Our target was a transcriptional repressor of glutathione detoxification from Gammaproteobacteria. The site lay across several helices and their adjoining loops, where aromatic and aliphatic side chains sat among glutamates.

Here is the target sequence: MARSCNFDRQEKLILAMELFWRKGFAETSIADLVEHLGINRFSLYNSFGDKQSLYRECLRFYLDHFSFGTQEQLLHPQAGLVDILTYLARFVALQREQKYGCFMQNALMEKCLDDDCVQQECQRRFAQLQSTFTQVLTHSQSQGELSLSVQPEALAAFLVLQLQGIRVLGKAKEYTLLDNAFGVLSEYLKRLALTPLNPVDGE

We began with this 73-residue minibinder: MTKEESYHLAARVFLKEMRKDGVEISLDIANNDDADPKSGRPSITSYAYYLGLSPEEVRKAVREEAEEILKEE

The predicted pose of the binder on its target:
């Protein structure tokens, strides 16, 4: 089977990303990458540059092409507060399935002081998340579902903060603590609603 | 690249890792969403979630990519 050059390179990026995700930047050696990707050292350097360049490209590739799927329900034009609650419930449940935590959060925690590129990519993603929540909350206000006294940008920032805590507790496998904290968050959001929230199947 | 291309890229890598582990590819692969404790390979559902992708769409892409592999054999 013939494969394009770009197609093979993207497959190697996923393999490198998985290894960095599992072991982190510092603990992943060039030898580990050579073995896992199944290419020689010269090919690795020629295709990706040094380890830091490869890591940065893995992070950008993840953010640009993979991290979107769990948020798609929030992007439709009718999304409102109930969709945020559904998203958060799924996000909490997801923590039992994410063995290695969040690639972006891991990158931020390991590399933020050493790599301005990593820091900037993470800042861009946080701004995108806040913007998405802000749009959904503003739409809910326009539909009379959420009080106009709520500041959408501020509540959105609070939700971005909550996502980070949820990921940390999930990575620590503190599932009871996480469920209890989410109960408080969920009740807080429900009390902001001006209209009954409809249940969403498949929670 | 498009969202559809992202699903298929993830699916191809998943299937290549299965073949590296000696697992025979079948048309039922997307229906048997079990982790493999021997290899440590995650379920399709867990793999999709690791990548921030819809498990349903990745599973569909795995089925389609498996069909392509089997056509060539």

Every structure and outcome here was computed, not measured, with each effect judged from a predicted interface. Each trial made swaps in the baseline, the best binder so far.

## Trial 1: Y47F and L53M

Binder Y47, in helix 2, grazed target I14, while loop residue L53 rested against target F66 and F68. The predicted outcome of Y47F with L53M was a loss of engagement. No reliable pose emerged, so we could not tell which swap was responsible.

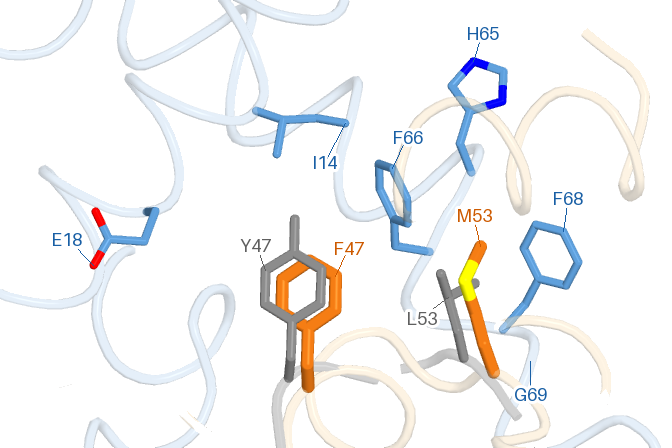
Y47F and L53M near target I14, F66 and F68, with old side chains gray, new ones orange and target residues blue. Here and below, any dashes link polar atoms that lie close in one sampled model; the description keeps to bonds found in a majority of the models.

## Trial 2: V13I

Binder V13, in helix 1, sat against target E11, I14 and L15. With V13I, predicted binding was greatly diminished, and the binder could not be placed with confidence. Isoleucine adds just one carbon, which suggested there was little room to spare.

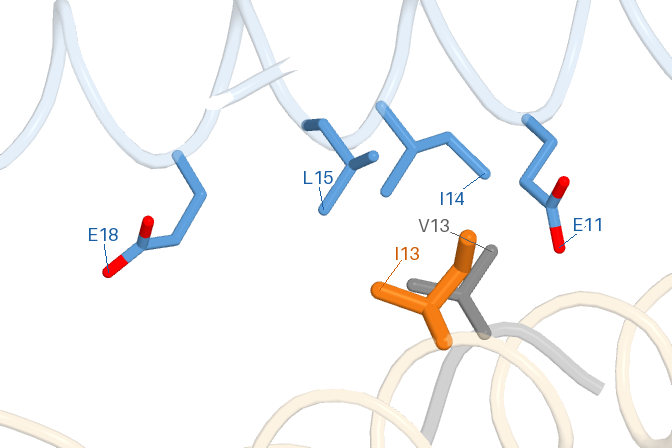
V13I beside target E11, I14 and L15.

## Trial 3: E17R and Y50F

Binder E17, in helix 1, touched target L15, and Y50, in helix 2, touched target W21 and K99. Set against the baseline, the E17R and Y50F variant was superior in predicted binding, and both swaps were carried forward.

R17 kept the L15 contact and formed a salt bridge with target E18, while F50 settled against target M17, E18 and W21. Binder L51 also gained a backbone hydrogen bond with target S67. Shedding the hydroxyl probably let the ring occupy a less polar spot, though this trial alone could not divide the credit.

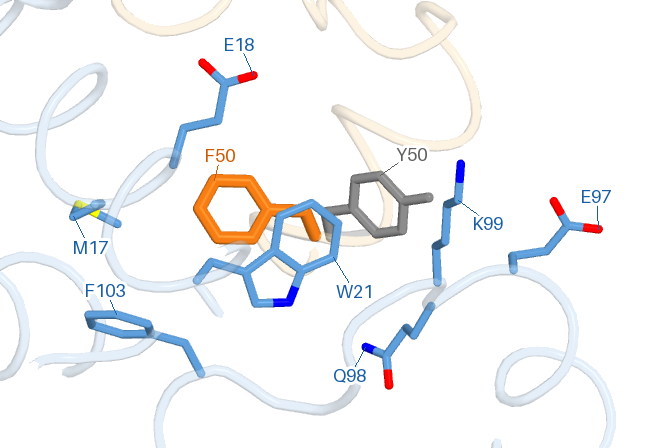
Y50F among target M17, E18, W21 and K99.

## Trial 4: R17Y and F50H

Next, R17Y and F50H replaced the arginine paired with target E18 and the ring lying on target M17, E18 and W21. The computed verdict was sharply reduced binding. Y17 still touched target L15 but made no salt bridge, and H50 moved to target Q98, K99 and Y100. Both the lost charge and the more polar ring may have contributed.

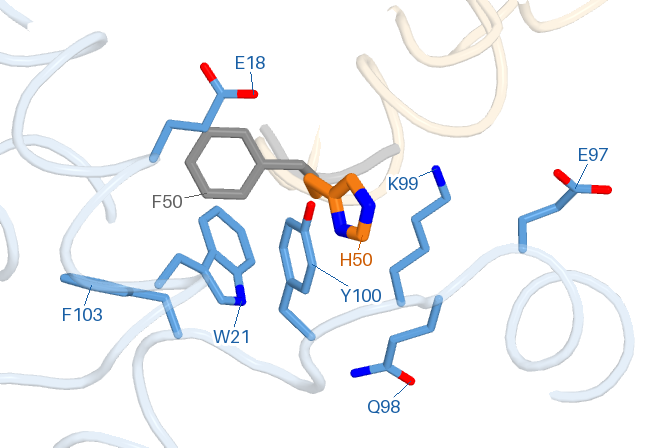
F50H with target E18, W21, Q98, K99 and Y100.

## Trial 5: E72D

Binder E72, out in helix 3, had no lasting contact with the target. The E72D form was predicted to grip more tightly, and it became the baseline. The shorter aspartate made no lasting contact either, so the contacts left this gain unexplained.

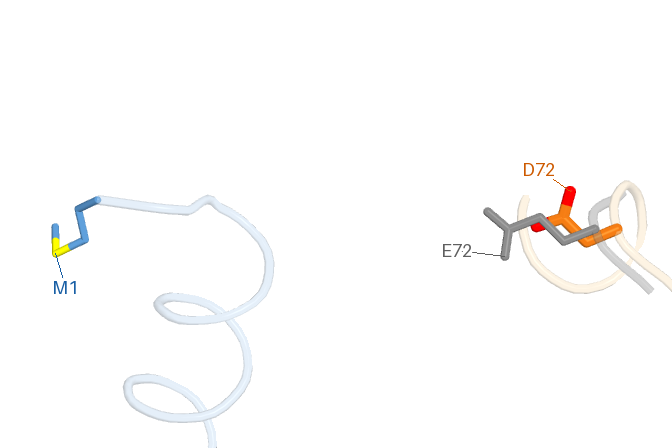
The binder's E72D swap, shown with target M1.

## Trial 6: Y7M and K16H

In helix 1, binder Y7 leaned on target F68, and K16 formed a salt bridge with target E11. For modelled engagement, the outcome of Y7M with K16H was a large loss. M7 found no stable partner, and H16 only brushed target K12 and L15. Giving up aromatic packing, a charge pair or both was the likely cost.

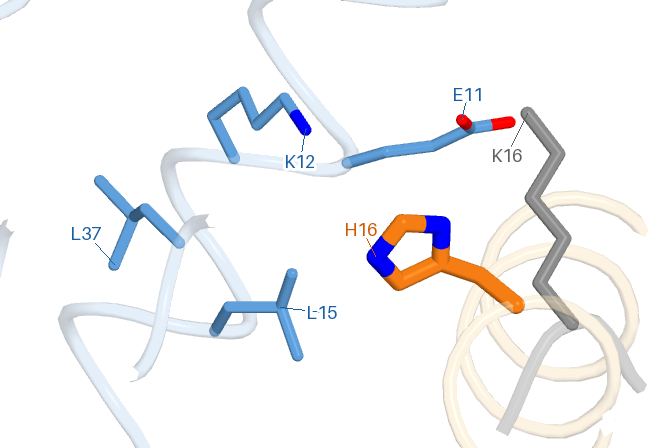
K16H near target E11, K12 and L15.

## Trial 7: L9Y and L53V

Binder L9, in helix 1, nestled among target Q10, E11, I14 and F61, while L53 met target F66 and F68. With L9Y and L53V, expected binding fell steeply, and no trustworthy pose remained. Tyrosine may have been too bulky, or valine too short to reach the target's rings.

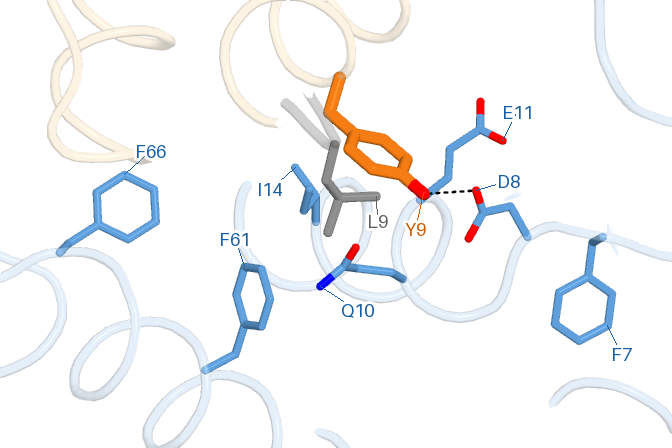
L9Y among target F7, Q10, I14 and F61.

## Trial 8: K3R and D36N

Binder K3, in helix 1, touched target F68 and paired with target E72; loop residue D36 had no steady partner. Compared with the baseline, the K3R and D36N variant showed superior predicted binding, and both swaps stayed.

R3 kept the F68 contact but lacked the salt bridge, N36 remained off the interface, and binder M1 lost a hydrogen bond to target H65. None of this accounted for the improvement or singled out either swap.

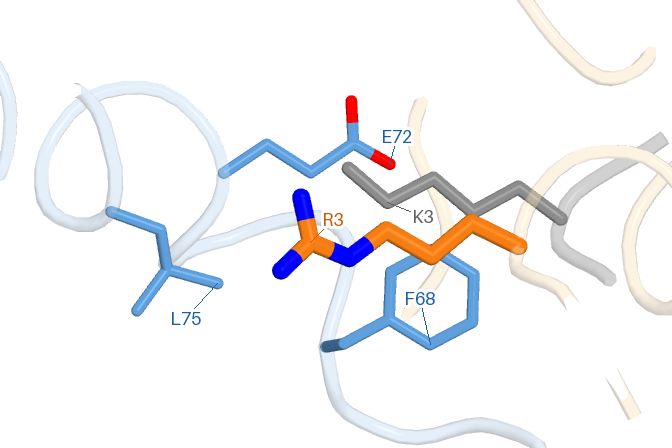
K3R beside target F68, E72 and L75.

## Trial 9: V13I and R17E

By now, binder V13 touched target F7, E11 and I14, and R17 still paired with target E18. The verdict on V13I with R17E was much weaker predicted binding. I13 lost the F7 contact, and E17 gave up the salt bridge and sat near target E11. Repulsion between the glutamates was plausible, but remember that V13I had already hurt on its own.

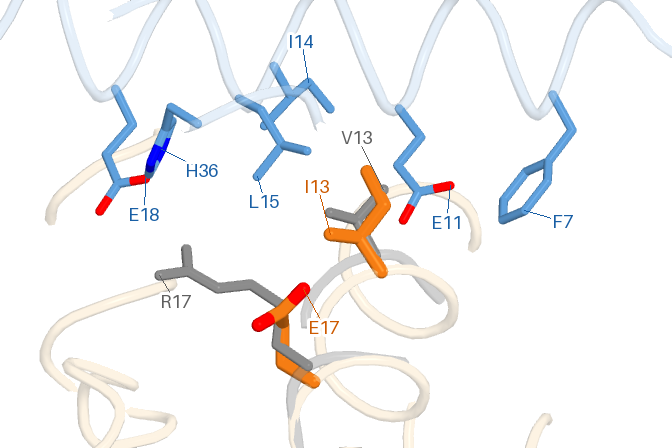
V13I and R17E with target F7, E11, I14 and E18.

## Trial 10: F50Y

F50Y put the hydroxyl back on the binder ring that lay against target M17, E18 and W21. This form was predicted to hold the target far less tightly. Y50 kept W21 but traded the other two for target K99 and Y100, and binder S6 and Y7 came away from target F68. This single swap showed that phenylalanine mattered in its own right, probably because the hydroxyl did not fit its resting place.

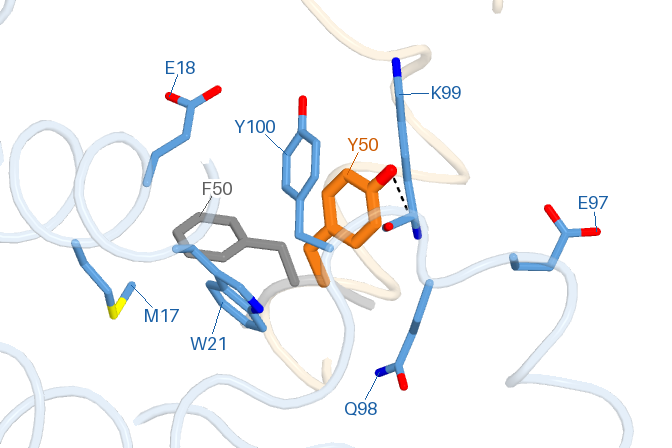
F50Y among target M17, E18, W21, K99 and Y100.

## Trial 11: Y49F and F50W

In helix 2, binder Y49 lay against target L94 and E97, with a backbone hydrogen bond to target Q98; F50 covered target M17, E18 and W21. The computed outcome of Y49F with F50W was a large loss of engagement.

The pose moved. F49 kept its packing but lost the hydrogen bond, and W50 touched target E18 and Y100. The larger ring may have displaced the binder, though the two swaps were not separated here.

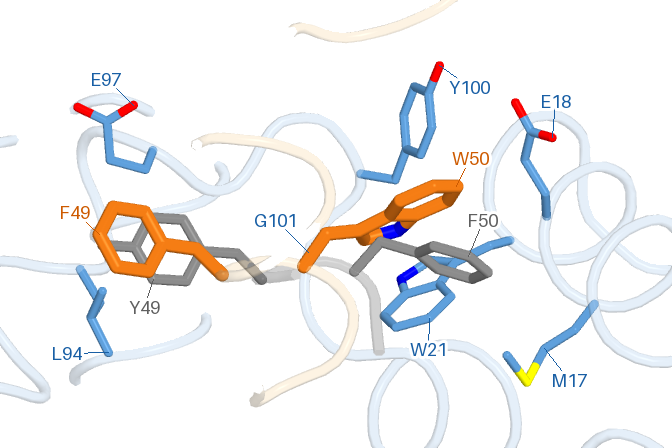
Y49F and F50W near target E18, W21, L94, E97 and Y100.

## Trial 12: M1G and L9D

At the binder's tip, M1 touched target F61 and H65, while L9 sat among target F7, Q10, I14 and F61. With M1G and L9D, modelled binding was severely diminished, and the pose became uncertain. Glycine removed a packing side chain and aspartate brought charge to a largely nonpolar patch; either could have done the damage.

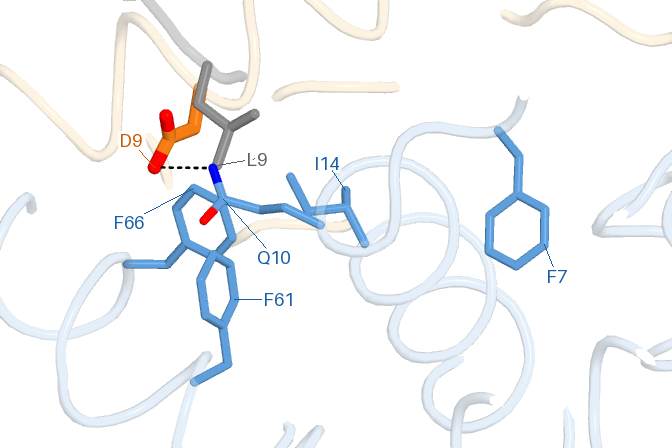
L9D among target F7, Q10, I14 and F61.

## Trial 13: L51V

Binder L51, in helix 2, touched target F66 and shared a backbone hydrogen bond with target S67. Against the baseline, the L51V variant's predicted binding was far inferior. V51 still reached F66, but the binder shifted, the hydrogen bond disappeared, and binder R3 and S6 left target F68. A shorter side chain, branched close to the backbone, perhaps seated the helix poorly.

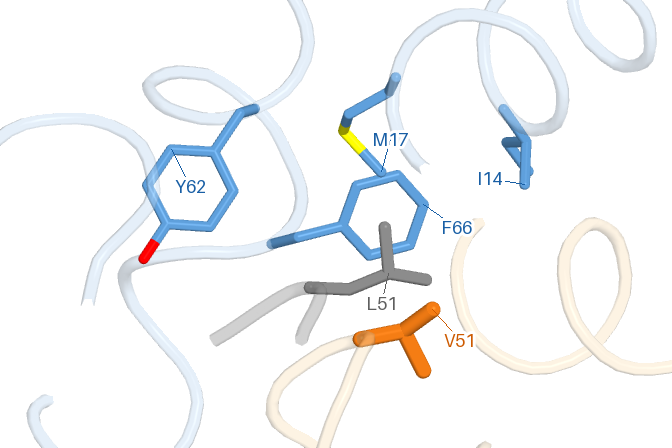
L51V beside target I14, M17, Y62 and F66.

## Trial 14: F50W

Here F50W came alone, enlarging the binder ring that met target M17, E18 and W21. The predicted verdict was greatly reduced binding. Again the pose moved, and W50 touched target E18 and Y100, leaving M17 and W21. So tryptophan was harmful even without Y49F, most likely because it was too big.

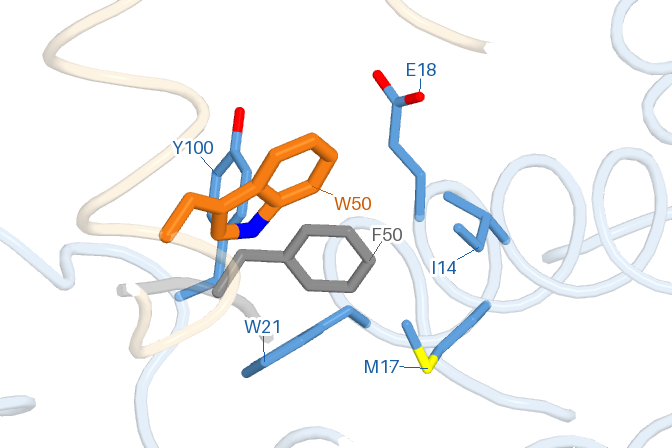
F50W with target M17, E18, W21 and Y100.

## Trial 15: S54D

Binder S54, in the loop after helix 2, only skimmed target G69. The S54D form was expected to grip less tightly. D54 had no consistent partner, and binder S6 and Y7 lost their packing against the target's aromatic loop. The new charge may have acted indirectly, but the contacts did not show how.

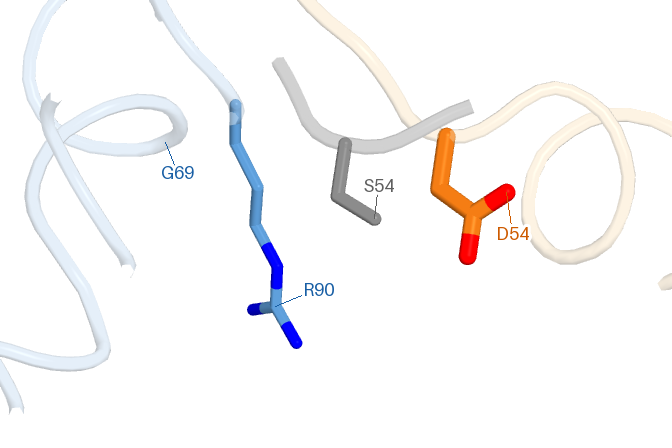
S54D near target G69 and R90.

## Trial 16: L51F and L53I

Binder L51 met target F66 and the backbone of target S67, and L53 spanned target F66 and F68. The outcome of L51F with L53I was a loss in predicted engagement.

In a shifted pose, F51 added contacts with target I14 and M17 but lost the S67 hydrogen bond, while I53 kept only F66. Apparently, the extra packing did not make up for a looser hold on the target loop.

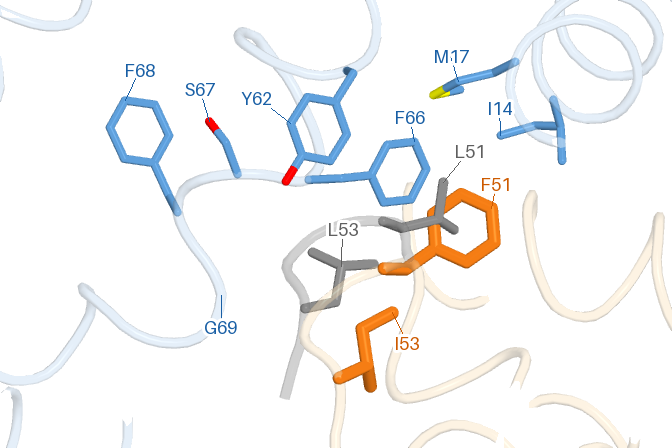
L51F and L53I with target I14, M17, F66, S67 and F68.

## Trial 17: F50M and L53Y

Binder F50 rested on target M17, E18 and W21, and L53 on target F66 and F68. With F50M and L53Y, computed binding dropped sharply.

The binder moved: M50 exchanged target M17 for Y100, and Y53 lost F68 while hydrogen bonding to the backbone of target H65. Flexible methionine may have been a poor substitute for a flat ring, or tyrosine may have crowded the loop.

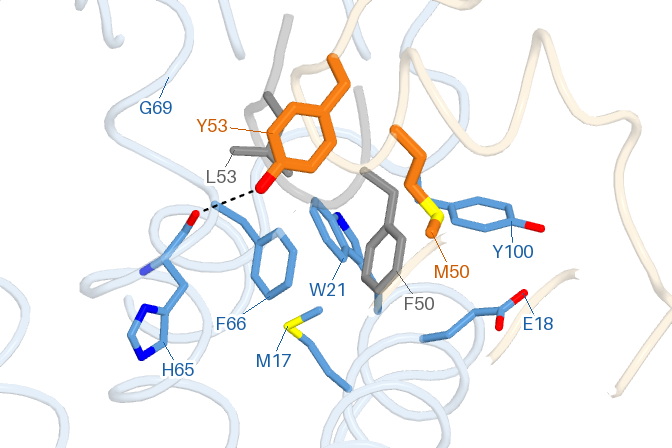
F50M and L53Y near target M17, W21, H65, F66 and Y100.

## The final design

The best design came from trial 8 and carried K3R, E17R, D36N, Y50F and E72D. It had a confidently modelled interface, and its predicted binding was far better than at the start.

Here is its sequence: MTREESYHLAARVFLKRMRKDGVEISLDIANNDDANPKSGRPSITSYAYFLGLSPEEVRKAVREEAEEILKDE

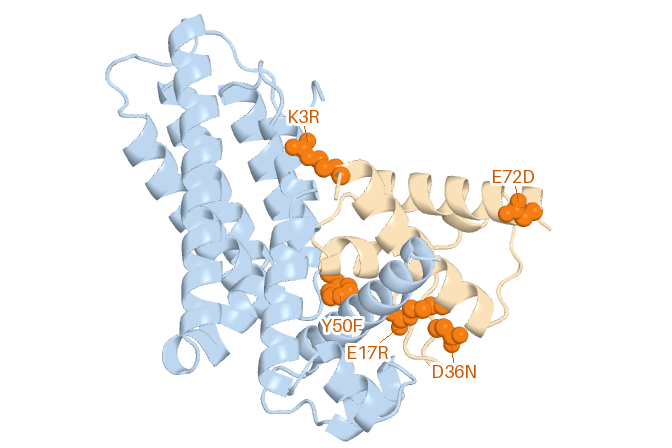
The final complex, with the target pale blue, the binder pale orange and side chains that differ from the start as orange spheres.

So what did this target want? Most clearly, the predictions favored phenylalanine at binder position 50, against target M17, E18 and W21. They also favored a small V13 against target I14, and leucine at position 51, beside target F66 and S67.

With support only from paired swaps, they favored binder L9 by target I14 and F61, and binder Y7 and L53 on target F68. The same caution applied to the positive charges of binder K16 and R17, facing target E11 and E18.

The predictions argued against tyrosine or tryptophan at binder position 50, isoleucine at 13, valine at 51 and aspartate at 54. More broadly, they disfavored designs that loosened the binder's hold on the target's F66 to F68 loop, even when new contacts appeared elsewhere.